How do you hold on to a surface that is greasy in one spot and strongly charged in the next? That is the problem here. The target is a LysR family transcriptional regulator from Pseudomonadota, and the site is mostly helical: several arginines, a few acids, and between them leucines, alanines, glycine and proline. A binder must bury the greasy parts without leaving the charges unanswered. Ours is an antibody Fv, a VH paired with a VL. Every structure and every binding result discussed here is computed by a model; none has been measured.

Target: MENDPRLSLRLHFDSLTFGRGKADLLQAIAEEGSISAAGRRLGMSYRRAWALVEEMNRHFRAPLVESARGGAGGGGAGLTDLGRAVLGEYRALESLVRGAPQLAALRDMLARK

Starting design, VH then VL: VH: EVQLQESGPSLVKPSQTLSLTCSVTGDSVTSQPWSWIRKFPGNKLEYMGYIHTNGNTVYHPSLKSRISITRDTSKNQYYLQLNSVTTEDTATYYCARYDGVYWGQGTSVTVSS VL: DIVLTQSPATLSVTPGDSVSLSCRASQSVDAYLHWYQQKSHESPRLLIKYSFIRVSGIPSRFSGSGSGTDFTLSINSVETEDFGMYFCQQDDGSRHTFGGGTKLEIK

Here is the predicted structure of the unmutated complex.
């Protein structure tokens, strides 16, 4: 278990790159309920977090992140149904790769201590 | 529609080999990873292992010396073989797709003299 | 192995109550935590994948949250068909483990 490598899976769709960073941002927005709180949790500036959200919302057939209605703090956000679906499909691809026995084989080829 | 069905003996004697078959319809044993999971008396679940799309396998470490998961692509079936069983292997055995969305109905296996 | 500890072991409620079930991992599993329901004489049924993503066909009264080590399954307004066992499962890597389960029963 400690021997499983960290996976960074990056998908390149013409003008959109979608990888762990964007997936983690969607996850954090769902949990924190705001883009700014999600960005802070991930150690990214508000400007960068918002730019990533705007990029995703432009490149998919519908927005992935939407403003929460009537938030008194003015910064509420959550995932749309498409946002949840996109995140789910990306996580499923990660899971297929993370479960591949080739990773254990590569680990066995590393120098031992 | 994806369907899985386990088949095999319901009673096996200690020290013998338990052999189970999972028949898959609506999906391919080569396009998806496929798992074996068992539930012990007392509702404890154990992930036994899986066969990945290229035919390579991953097994729970405690079972590694006794377990074999194989497949027959022409019959669209995959198999569990557990050698040298003891009464502690008494459980309900399930086949399942790796993503957890589709499960067989389960087959109860008792290991007893 | 990553140990998943579910609490409480048993939760007795009246239909209409809202409940939360806890799953705590011995080390971070990121978002790779899933929730299953299993009723008597049935196979496990996947409810929530990747912490909070509801599987198609699962009622909206089920929701999940958490990441890292602390995860929660919430059932808003429990219905009579919801009684049974609930398991969390992690698949962070090649070694998959299940929690010990929470039994949801009628008070």
């Amino acid at each position: 278990m400690e021997n499983d490598p960290r996976l960074s899976l990056r998908l390149h769709f013409d003008s959109l790159t979608f990888g762990r960073g964007k997936a983690d941002l969607l996850q954090a927005i769902a949990e924190e309920g705001s883009i700014s709180a999600a960005g802070r949790r991930l150690g990214m500036s508000y400007r960068r977090a918002w730019a990533l959200v705007e990029e995703m919302n432009r490149h998919f057939r519908a927005p992935l992140v939407e403003s929460a209605r009537g938030g008194a703090g003015g910064g509420g956000a959550g995932l749309t149904d498409l946002g949840r679906a996109v995140l789910g499909e990306y996580r499923a691809l990660e899971s297929l790769v993370r479960g591949a026995p080739q990773l254990a084989a590569l680990r066995d080829m590393l120098a031992r201590k | 529609e994806v369907q899985l069905q386990e088949s095999g003996p319901s009673l096996v004697k200690p020290s013998q080999t338990l052999s189970l078959t999972c028949s898959v319809t609506g999906d391919s044993v080569t396009s998806q990873p496929w798992s074996w999971i068992r539930k012990f008396p007392g509702n404890k679940l154990e992930y036994m292992g899986y066969i990945h799309t290229n035919g390579n396998t991953v097994y729970h470490p405690s079972l590694k010396s006794r377990i074999s998961i194989t497949r027959d692509t022409s019959k669209n079936q995959y198999y569990l073989q557990l050698n040298s069983v003891t009464t502690e292997d008494t459980a309900t055995y399930y086949c399942a797709r790796y993503d957890g969305v589709y499960w067989g109905q389960g087959t109860s296996v008792t290991v007893s003299s | 192995d990553i140990v998943l500890t579910q609490s409480p072991a048993t939760l007795s409620v009246t239909p209409g109550d809202s409940v939360s079930l806890s799953c705590r991992a011995s080390q971070s599993v990121d978002a790779y935590l899933h929730w299953y329901q299993q009723k008597s004489h049935e196979s496990p049924r996947l409810l929530i994948k990747y912490s909070f993503i509801r599987v198609s066909g699962i009622p909206s009264r089920f929701s999940g949250s958490g990441s890292g080590t602390d995860f929660t399954l919430s059932i808003n307004s429990v219905e009579t068909e919801d009684f049974g066992m609930y398991f969390c499962q992690q698949d962070d890597g090649s070694r998959h483990t299940f929690g010990g389960g929470t039994k949801l029963e009628i008070k």

Residues are counted straight along each chain as shown. We change the binder a little at a time, always working from the best design so far, the incumbent. At first that is the starting design.

Claim: with VH H52F, the binder and the incumbent bind the target about equally. True or false? False; the variant is predicted to bind better. H52, in CDR-H2, hydrogen-bonds to the backbone of target L96 and rests on A100 and P101. F52 gives up that bond but covers L96, A100 and P101 together. VH Y98 also loses its bond to the backbone of S95, so the gain probably comes from greasy contact, which suits these neighbours. F52 is carried forward.

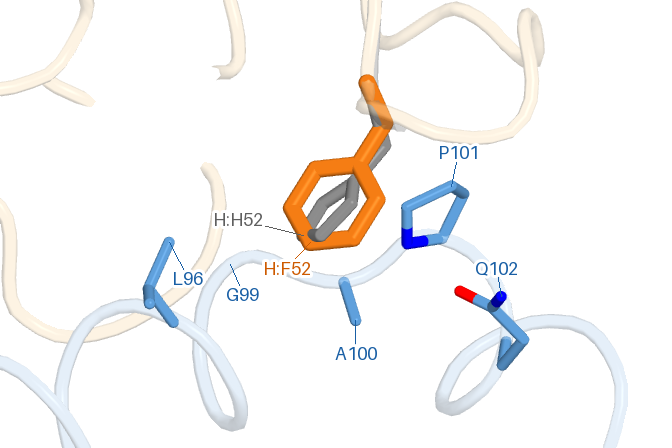
Close-up of VH H52F, with the old side chain in gray, the new one in orange and target residues in blue, including L96, A100 and P101. The close-ups each come from a single predicted structure, whose polar contacts are dashed; a bond that most other predictions lack is treated as absent in the text.

Would you expect VH N56R together with VL D30E to help this binder engage the target? Yes, the pair is predicted to help. In CDR-H2, R56 lies against target P101, as N56 did. In CDR-L1, E30 keeps the salt bridge that D30 made with R20, as an acid facing an arginine should. Nearby, VL Y50 gains a hydrogen bond to S95 while VL D91 loses its own. The two swaps arrive together, so neither can claim the credit. Both stay.

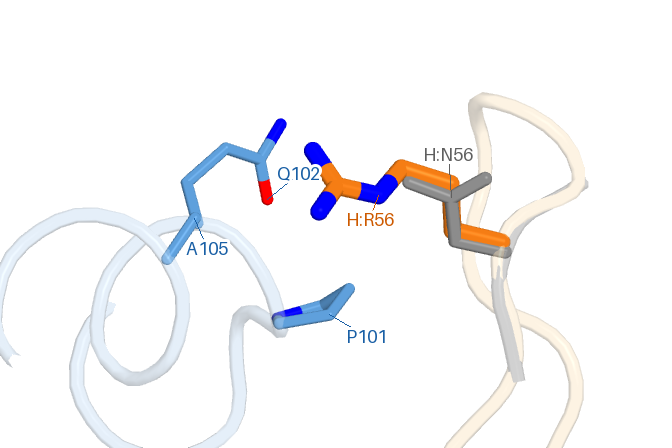
Close-up of VH N56R beside target residues P101, Q102 and A105.

Explain what VH F52G with VL I53L does to binding. It is predicted to impair it severely. F52 was covering L96, A100 and P101, and glycine has no side chain to do that. I53, in CDR-L2, sits on target L87, and leucine is just as greasy, so the loss of the ring looks the likelier culprit. That remains an inference: the model settles on no dependable placement for this variant, and the swaps were not tested apart. The incumbent stands.

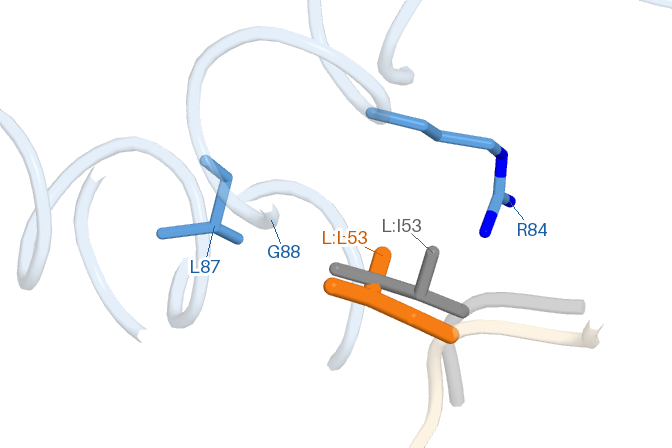
Close-up of VL I53L beside target residues R84, L87 and G88.

Rank VL G93M against the incumbent: which binds the target more strongly? Neither; the model scores them as equivalent. G93, in CDR-L3, only grazes D4, R98 and G99. M93 reaches further, lying against D4, P5 and R98, yet this earns no predicted gain. The contacts don't tell us why. The incumbent keeps its glycine.

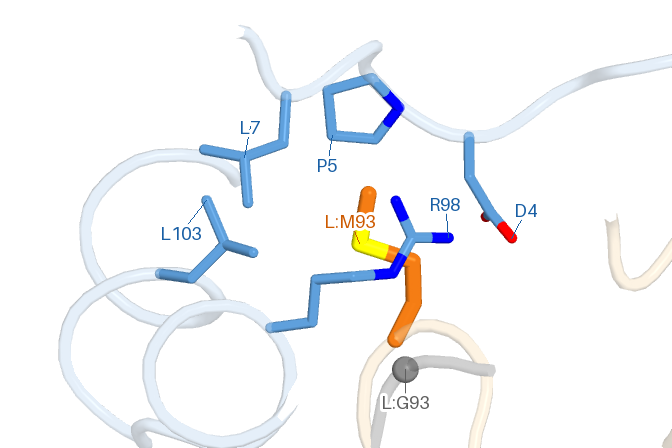
Close-up of VL G93M beside target residues D4, P5 and R98.

Consider VH Y98G with VL S94N. Does the pair raise, lower or preserve binding? It lowers it, by prediction. In the incumbent Y98, in CDR-H3, touches S95, L96 and G99 only lightly, and G98 holds nothing steadily. In CDR-L3, S94 and N94 are both marginal, the latter brushing R98, G99 and A104. Losing the aromatic side chain is the more visible change, though the trial cannot separate the two. Neither swap is kept.

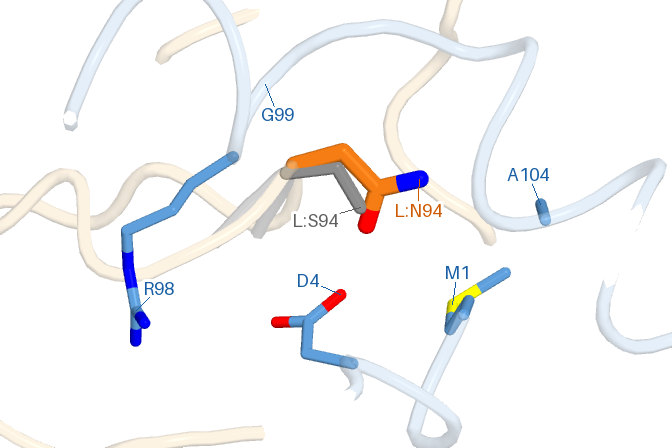
Close-up of VL S94N beside target residues D4, R98, G99 and A104.

Claim: adding VH P33K and VL G93K leaves binding about where it was. True or false? False; the variant is predicted to bind far worse. P33, in CDR-H1, rests on the greasy side chain of L96, a poor partner for a lysine's charge. G93 lies near an acid, D4, but also near R98, which shares lysine's charge. The model offers no trustworthy pose, so the new contacts cannot be read, and the blame cannot be divided. The incumbent is unchanged.

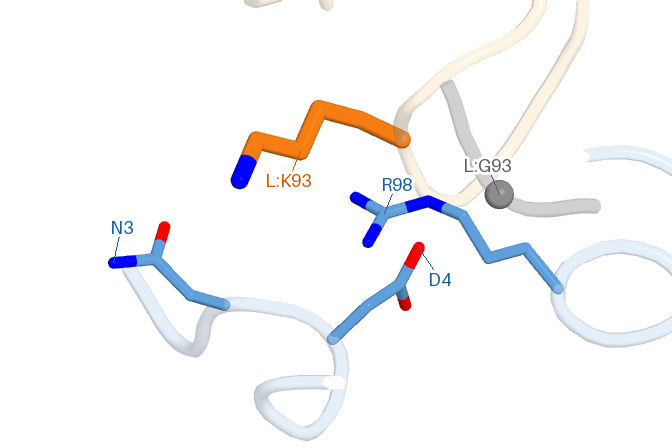
Close-up of VL G93K, laid onto the earlier design's pose, beside target residues N3, D4 and R98.

Would you expect VL D92Y with VL G93T to help, given that D92 makes a salt bridge with R98? Yes, the pair is predicted to help. Y92 gives up the charge pairing and lays its ring against R98 instead; aromatic rings can partner arginines well, which may be why the exchange is affordable. T93 merely brushes D4. Elsewhere VH F52 now also covers G99, and VL D91 recovers its hydrogen bond to S95. Credit belongs to the pair, and both swaps move into the incumbent.

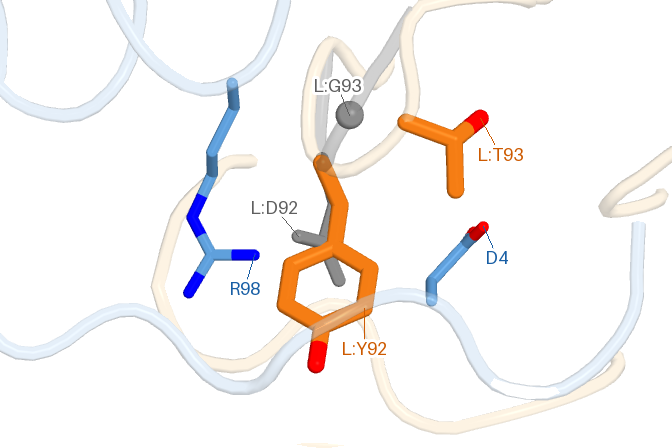
Close-up of VL D92Y and G93T beside target residues D4 and R98.

Explain what VL S51D with VL Y92L does to binding. It is predicted to weaken it. S51, in CDR-L2, skims Q27 and E31; D51 brings a negative charge close to the negative E31. At 92, leucine has no aromatic ring to offer R98, and firm packing fades to a light touch on D4 and R98. Either change could plausibly hurt, and the trial doesn't say which does. Both are dropped.

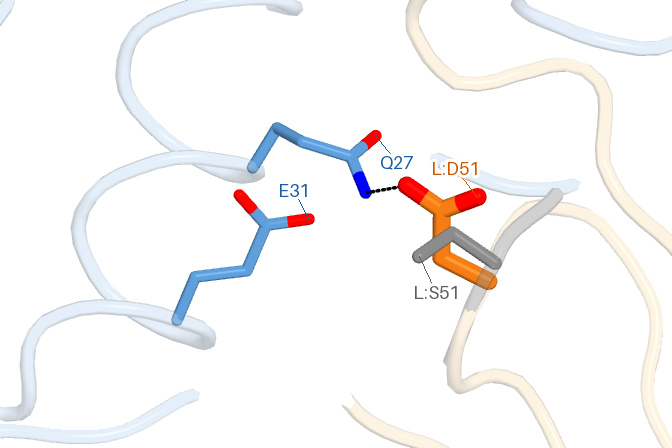
Close-up of VL S51D beside target residues Q27 and E31.

Now reverse the charge. Rank VL S51R with VL I53N against the incumbent: which binds more strongly? The incumbent, by a wide predicted margin. R51 does form a salt bridge with E31, but it also comes near R41, another positive charge. Meanwhile N53 only grazes R84 and G88, where I53 had covered L87. VL Y50 gains a backbone hydrogen bond to Q27 and loses its packing on A92. A polar side chain replacing a greasy one beside a leucine is a likely part of the cost, though not an isolated one. The incumbent remains.

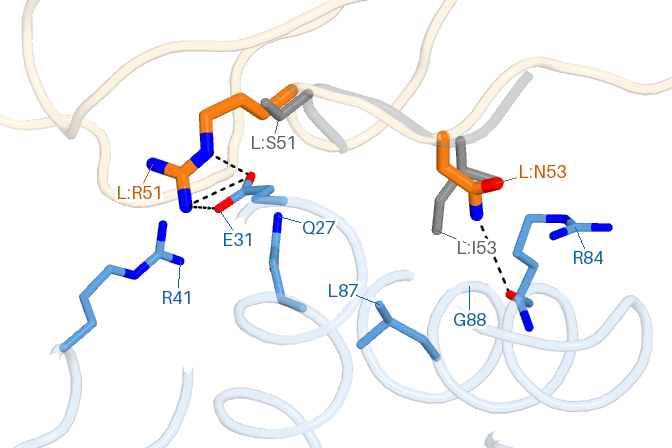
Close-up of VL S51R and I53N beside target residues E31, R41 and L87.

Consider VL Y32W, a single swap in CDR-L1. Does it raise, lower or preserve binding? It lowers it, by prediction. Y32 hydrogen-bonds to E94 and packs on E94 and R98. W32 gives up the bond but spreads over R91, E94, S95 and R98. More contact, then, yet a worse result. The neighbour offers a clue: VL Y50 loses both its packing on A92 and its hydrogen bond to S95, perhaps because the larger ring crowds it. Y32 stays.

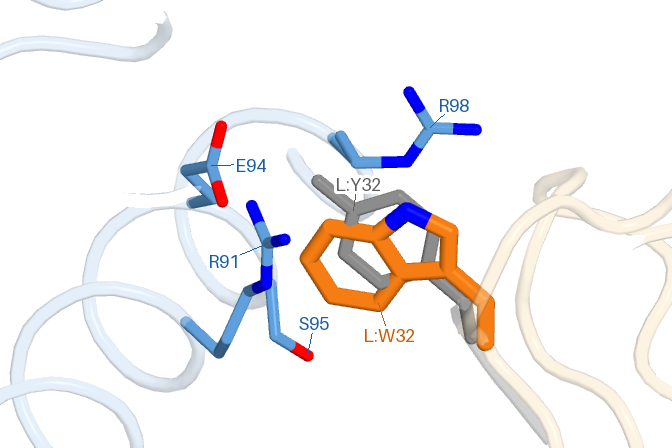
Close-up of VL Y32W beside target residues R91, E94, S95 and R98.

Claim: VL S51R with VL D91H binds about as well as the incumbent. True or false? False; it is predicted to bind worse. R51 again pairs with E31 and again sits near R41. H91, in CDR-L3, keeps the hydrogen bond to S95 that D91 made, but Y50 loses its own. The new salt bridge evidently doesn't pay for the whole change, and R41's like charge may be one reason. Neither swap is kept.

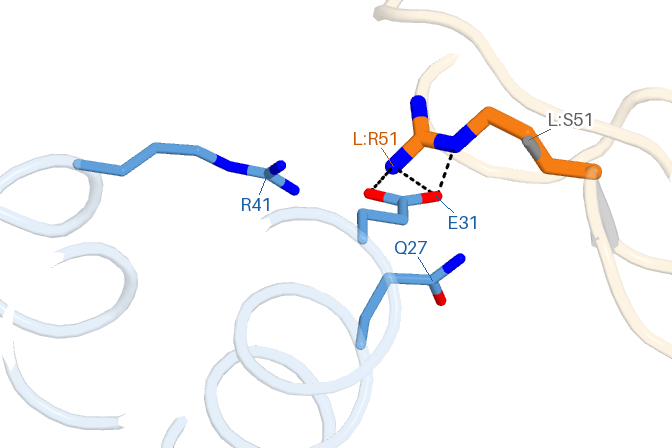
Close-up of VL S51R beside target residues Q27, E31 and R41.

Would you expect VH Y98F with VL Y32F to help, when each removes a hydroxyl? Yes, the pair is predicted to help. Y98 was bonded to the backbone of S95 and packed on L96; F98 keeps only the packing. Y32 was bonded to E94; F32 drops that bond but packs on R91, E94 and R98. Perhaps these rings matter more here than their polar groups, though the two swaps are not separated. Both join the incumbent.

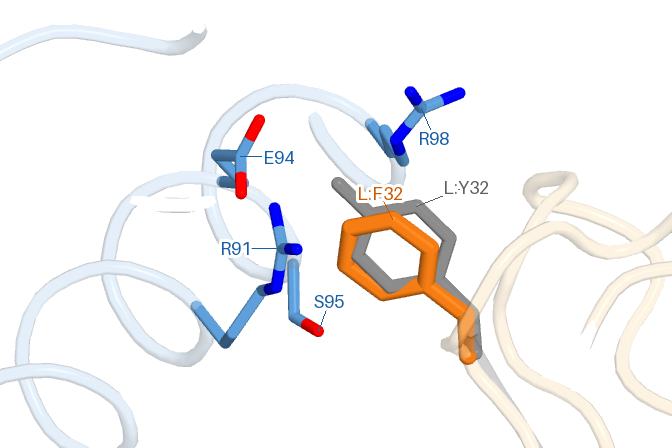
Close-up of VL Y32F beside target residues R91, E94, S95 and R98.

Explain what VH P33G with VL T93D does to binding. It is predicted to impair it. G33 loses the packing on L96, having no side chain to supply it. T93 now packs on D4, while D93 keeps no steady hold, as you might expect of one acid facing another. VL Y50 also loses a hydrogen bond to the backbone of R91. The shares of blame are unknown, and the incumbent holds.

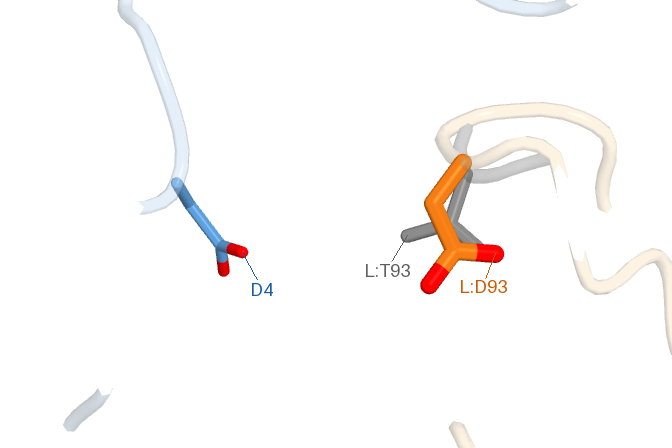
Close-up of VL T93D beside target residue D4.

Rank VH Y50G with VL Y50H against the incumbent: which binds more strongly? The incumbent, according to the model. VH Y50, in CDR-H2, packs on G99 and bonds to its backbone; G50 does neither. VL Y50, in CDR-L2, is only partly replaced: H50 keeps its hydrogen bonds to S95 and the backbone of R91, but not the packing on A92 and S95. VH F98 picks up contacts with S95 and G99, evidently not enough to compensate. Both tyrosines stay.

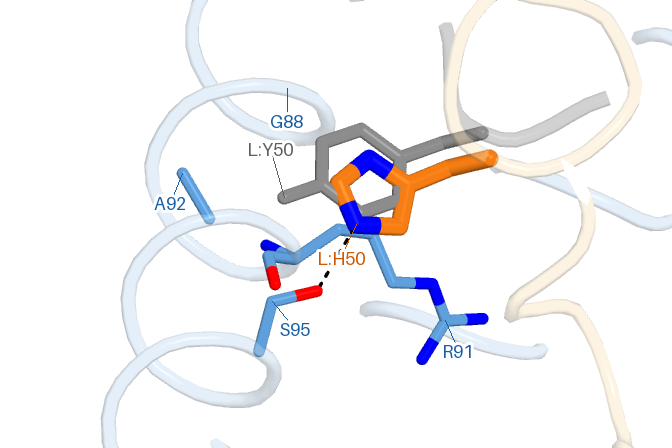
Close-up of VL Y50H beside target residues R91, A92 and S95.

Consider VH R56V with VL E30Y. Does the pair raise, lower or preserve binding? It lowers it greatly, by prediction. V56 still packs on P101, so that contact explains little. E30, however, was holding both R20 and R98 in salt bridges, and the uncharged Y30 finds no steady partner. The whole pose shifts too, and other contacts go with it. Losing the acid is the likelier cause, but not a proven one. The incumbent is untouched.

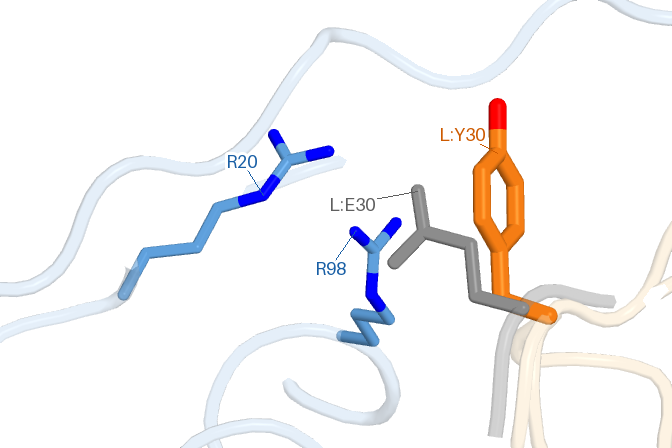
Close-up of VL E30Y beside target residues R20 and R98.

Claim: VH Y50L with VL Y50R matches the incumbent. True or false? False; it is predicted to bind far worse. Leucine cannot make the side-chain hydrogen bond that VH Y50 gives G99's backbone, and an arginine at VL 50 would bring positive charge towards R91. These are only suspicions, since the model finds no reliable pose to inspect. Neither swap is carried forward.

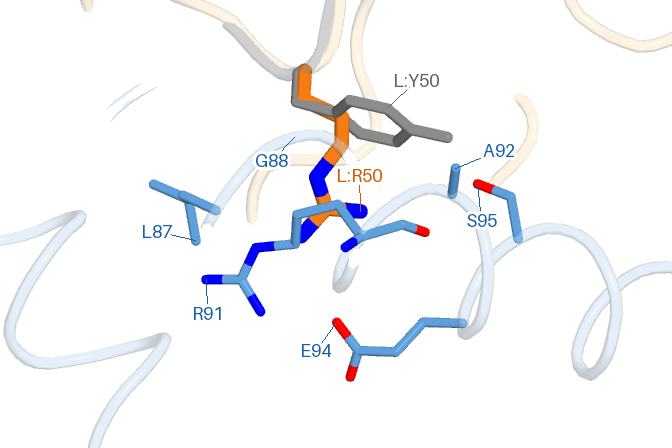
Close-up of VL Y50R, laid onto the earlier design's pose, beside target residues R91, A92 and S95.

So the overall best is the incumbent that emerged from VH Y98F with VL Y32F. It is predicted to bind far better than the starting design, with a confidently modelled interface.

Final design, VH then VL: VH: EVQLQESGPSLVKPSQTLSLTCSVTGDSVTSQPWSWIRKFPGNKLEYMGYIFTNGRTVYHPSLKSRISITRDTSKNQYYLQLNSVTTEDTATYYCARFDGVYWGQGTSVTVSS VL: DIVLTQSPATLSVTPGDSVSLSCRASQSVEAFLHWYQQKSHESPRLLIKYSFIRVSGIPSRFSGSGSGTDFTLSINSVETEDFGMYFCQQDYTSRHTFGGGTKLEIK

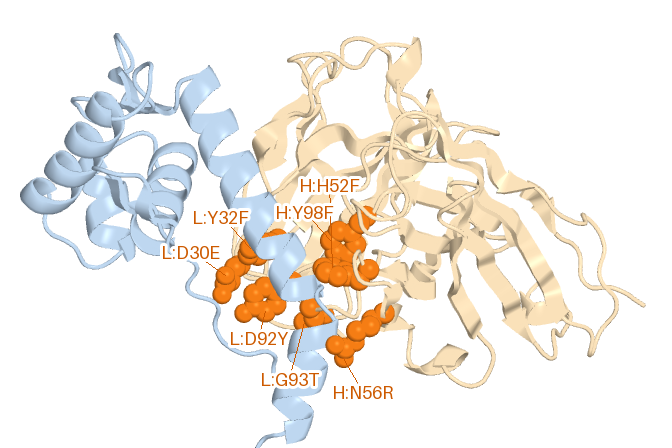
The whole final complex, with the target in pale blue, the binder in pale orange, and side chains that differ from the start shown as orange spheres.

What, then, does this target want from a binder? On the VH side, the predictions favor greasy and aromatic cover over L96, G99, A100 and P101: phenylalanine at 52 and 98, proline at 33, and tyrosine at 50, which adds a hydrogen bond to G99's backbone. Glycine fares badly at all four positions, though always alongside another swap. Arginine at 56 belongs to the best design, but its own contribution is unproven.

On the VL side, answer the arginines in two ways. Keep an acid at 30 for R20 and R98, and aromatic rings at 32 and 92 against R98. At 32 phenylalanine is in the best design, while tryptophan, tested alone, does worse. Keep tyrosine at 50, which both packs and hydrogen-bonds, and a greasy residue at 53 for L87.

What should you avoid? Be wary of charge at VL 51: aspartate meets E31, arginine nears R41, and every variant carrying either does worse, though never tested alone. Be wary, too, of acid at VL 93, beside D4. And don't judge a swap by contact alone: methionine at VL 93 and tryptophan at VL 32 both touch more of the target, and neither is predicted to improve binding.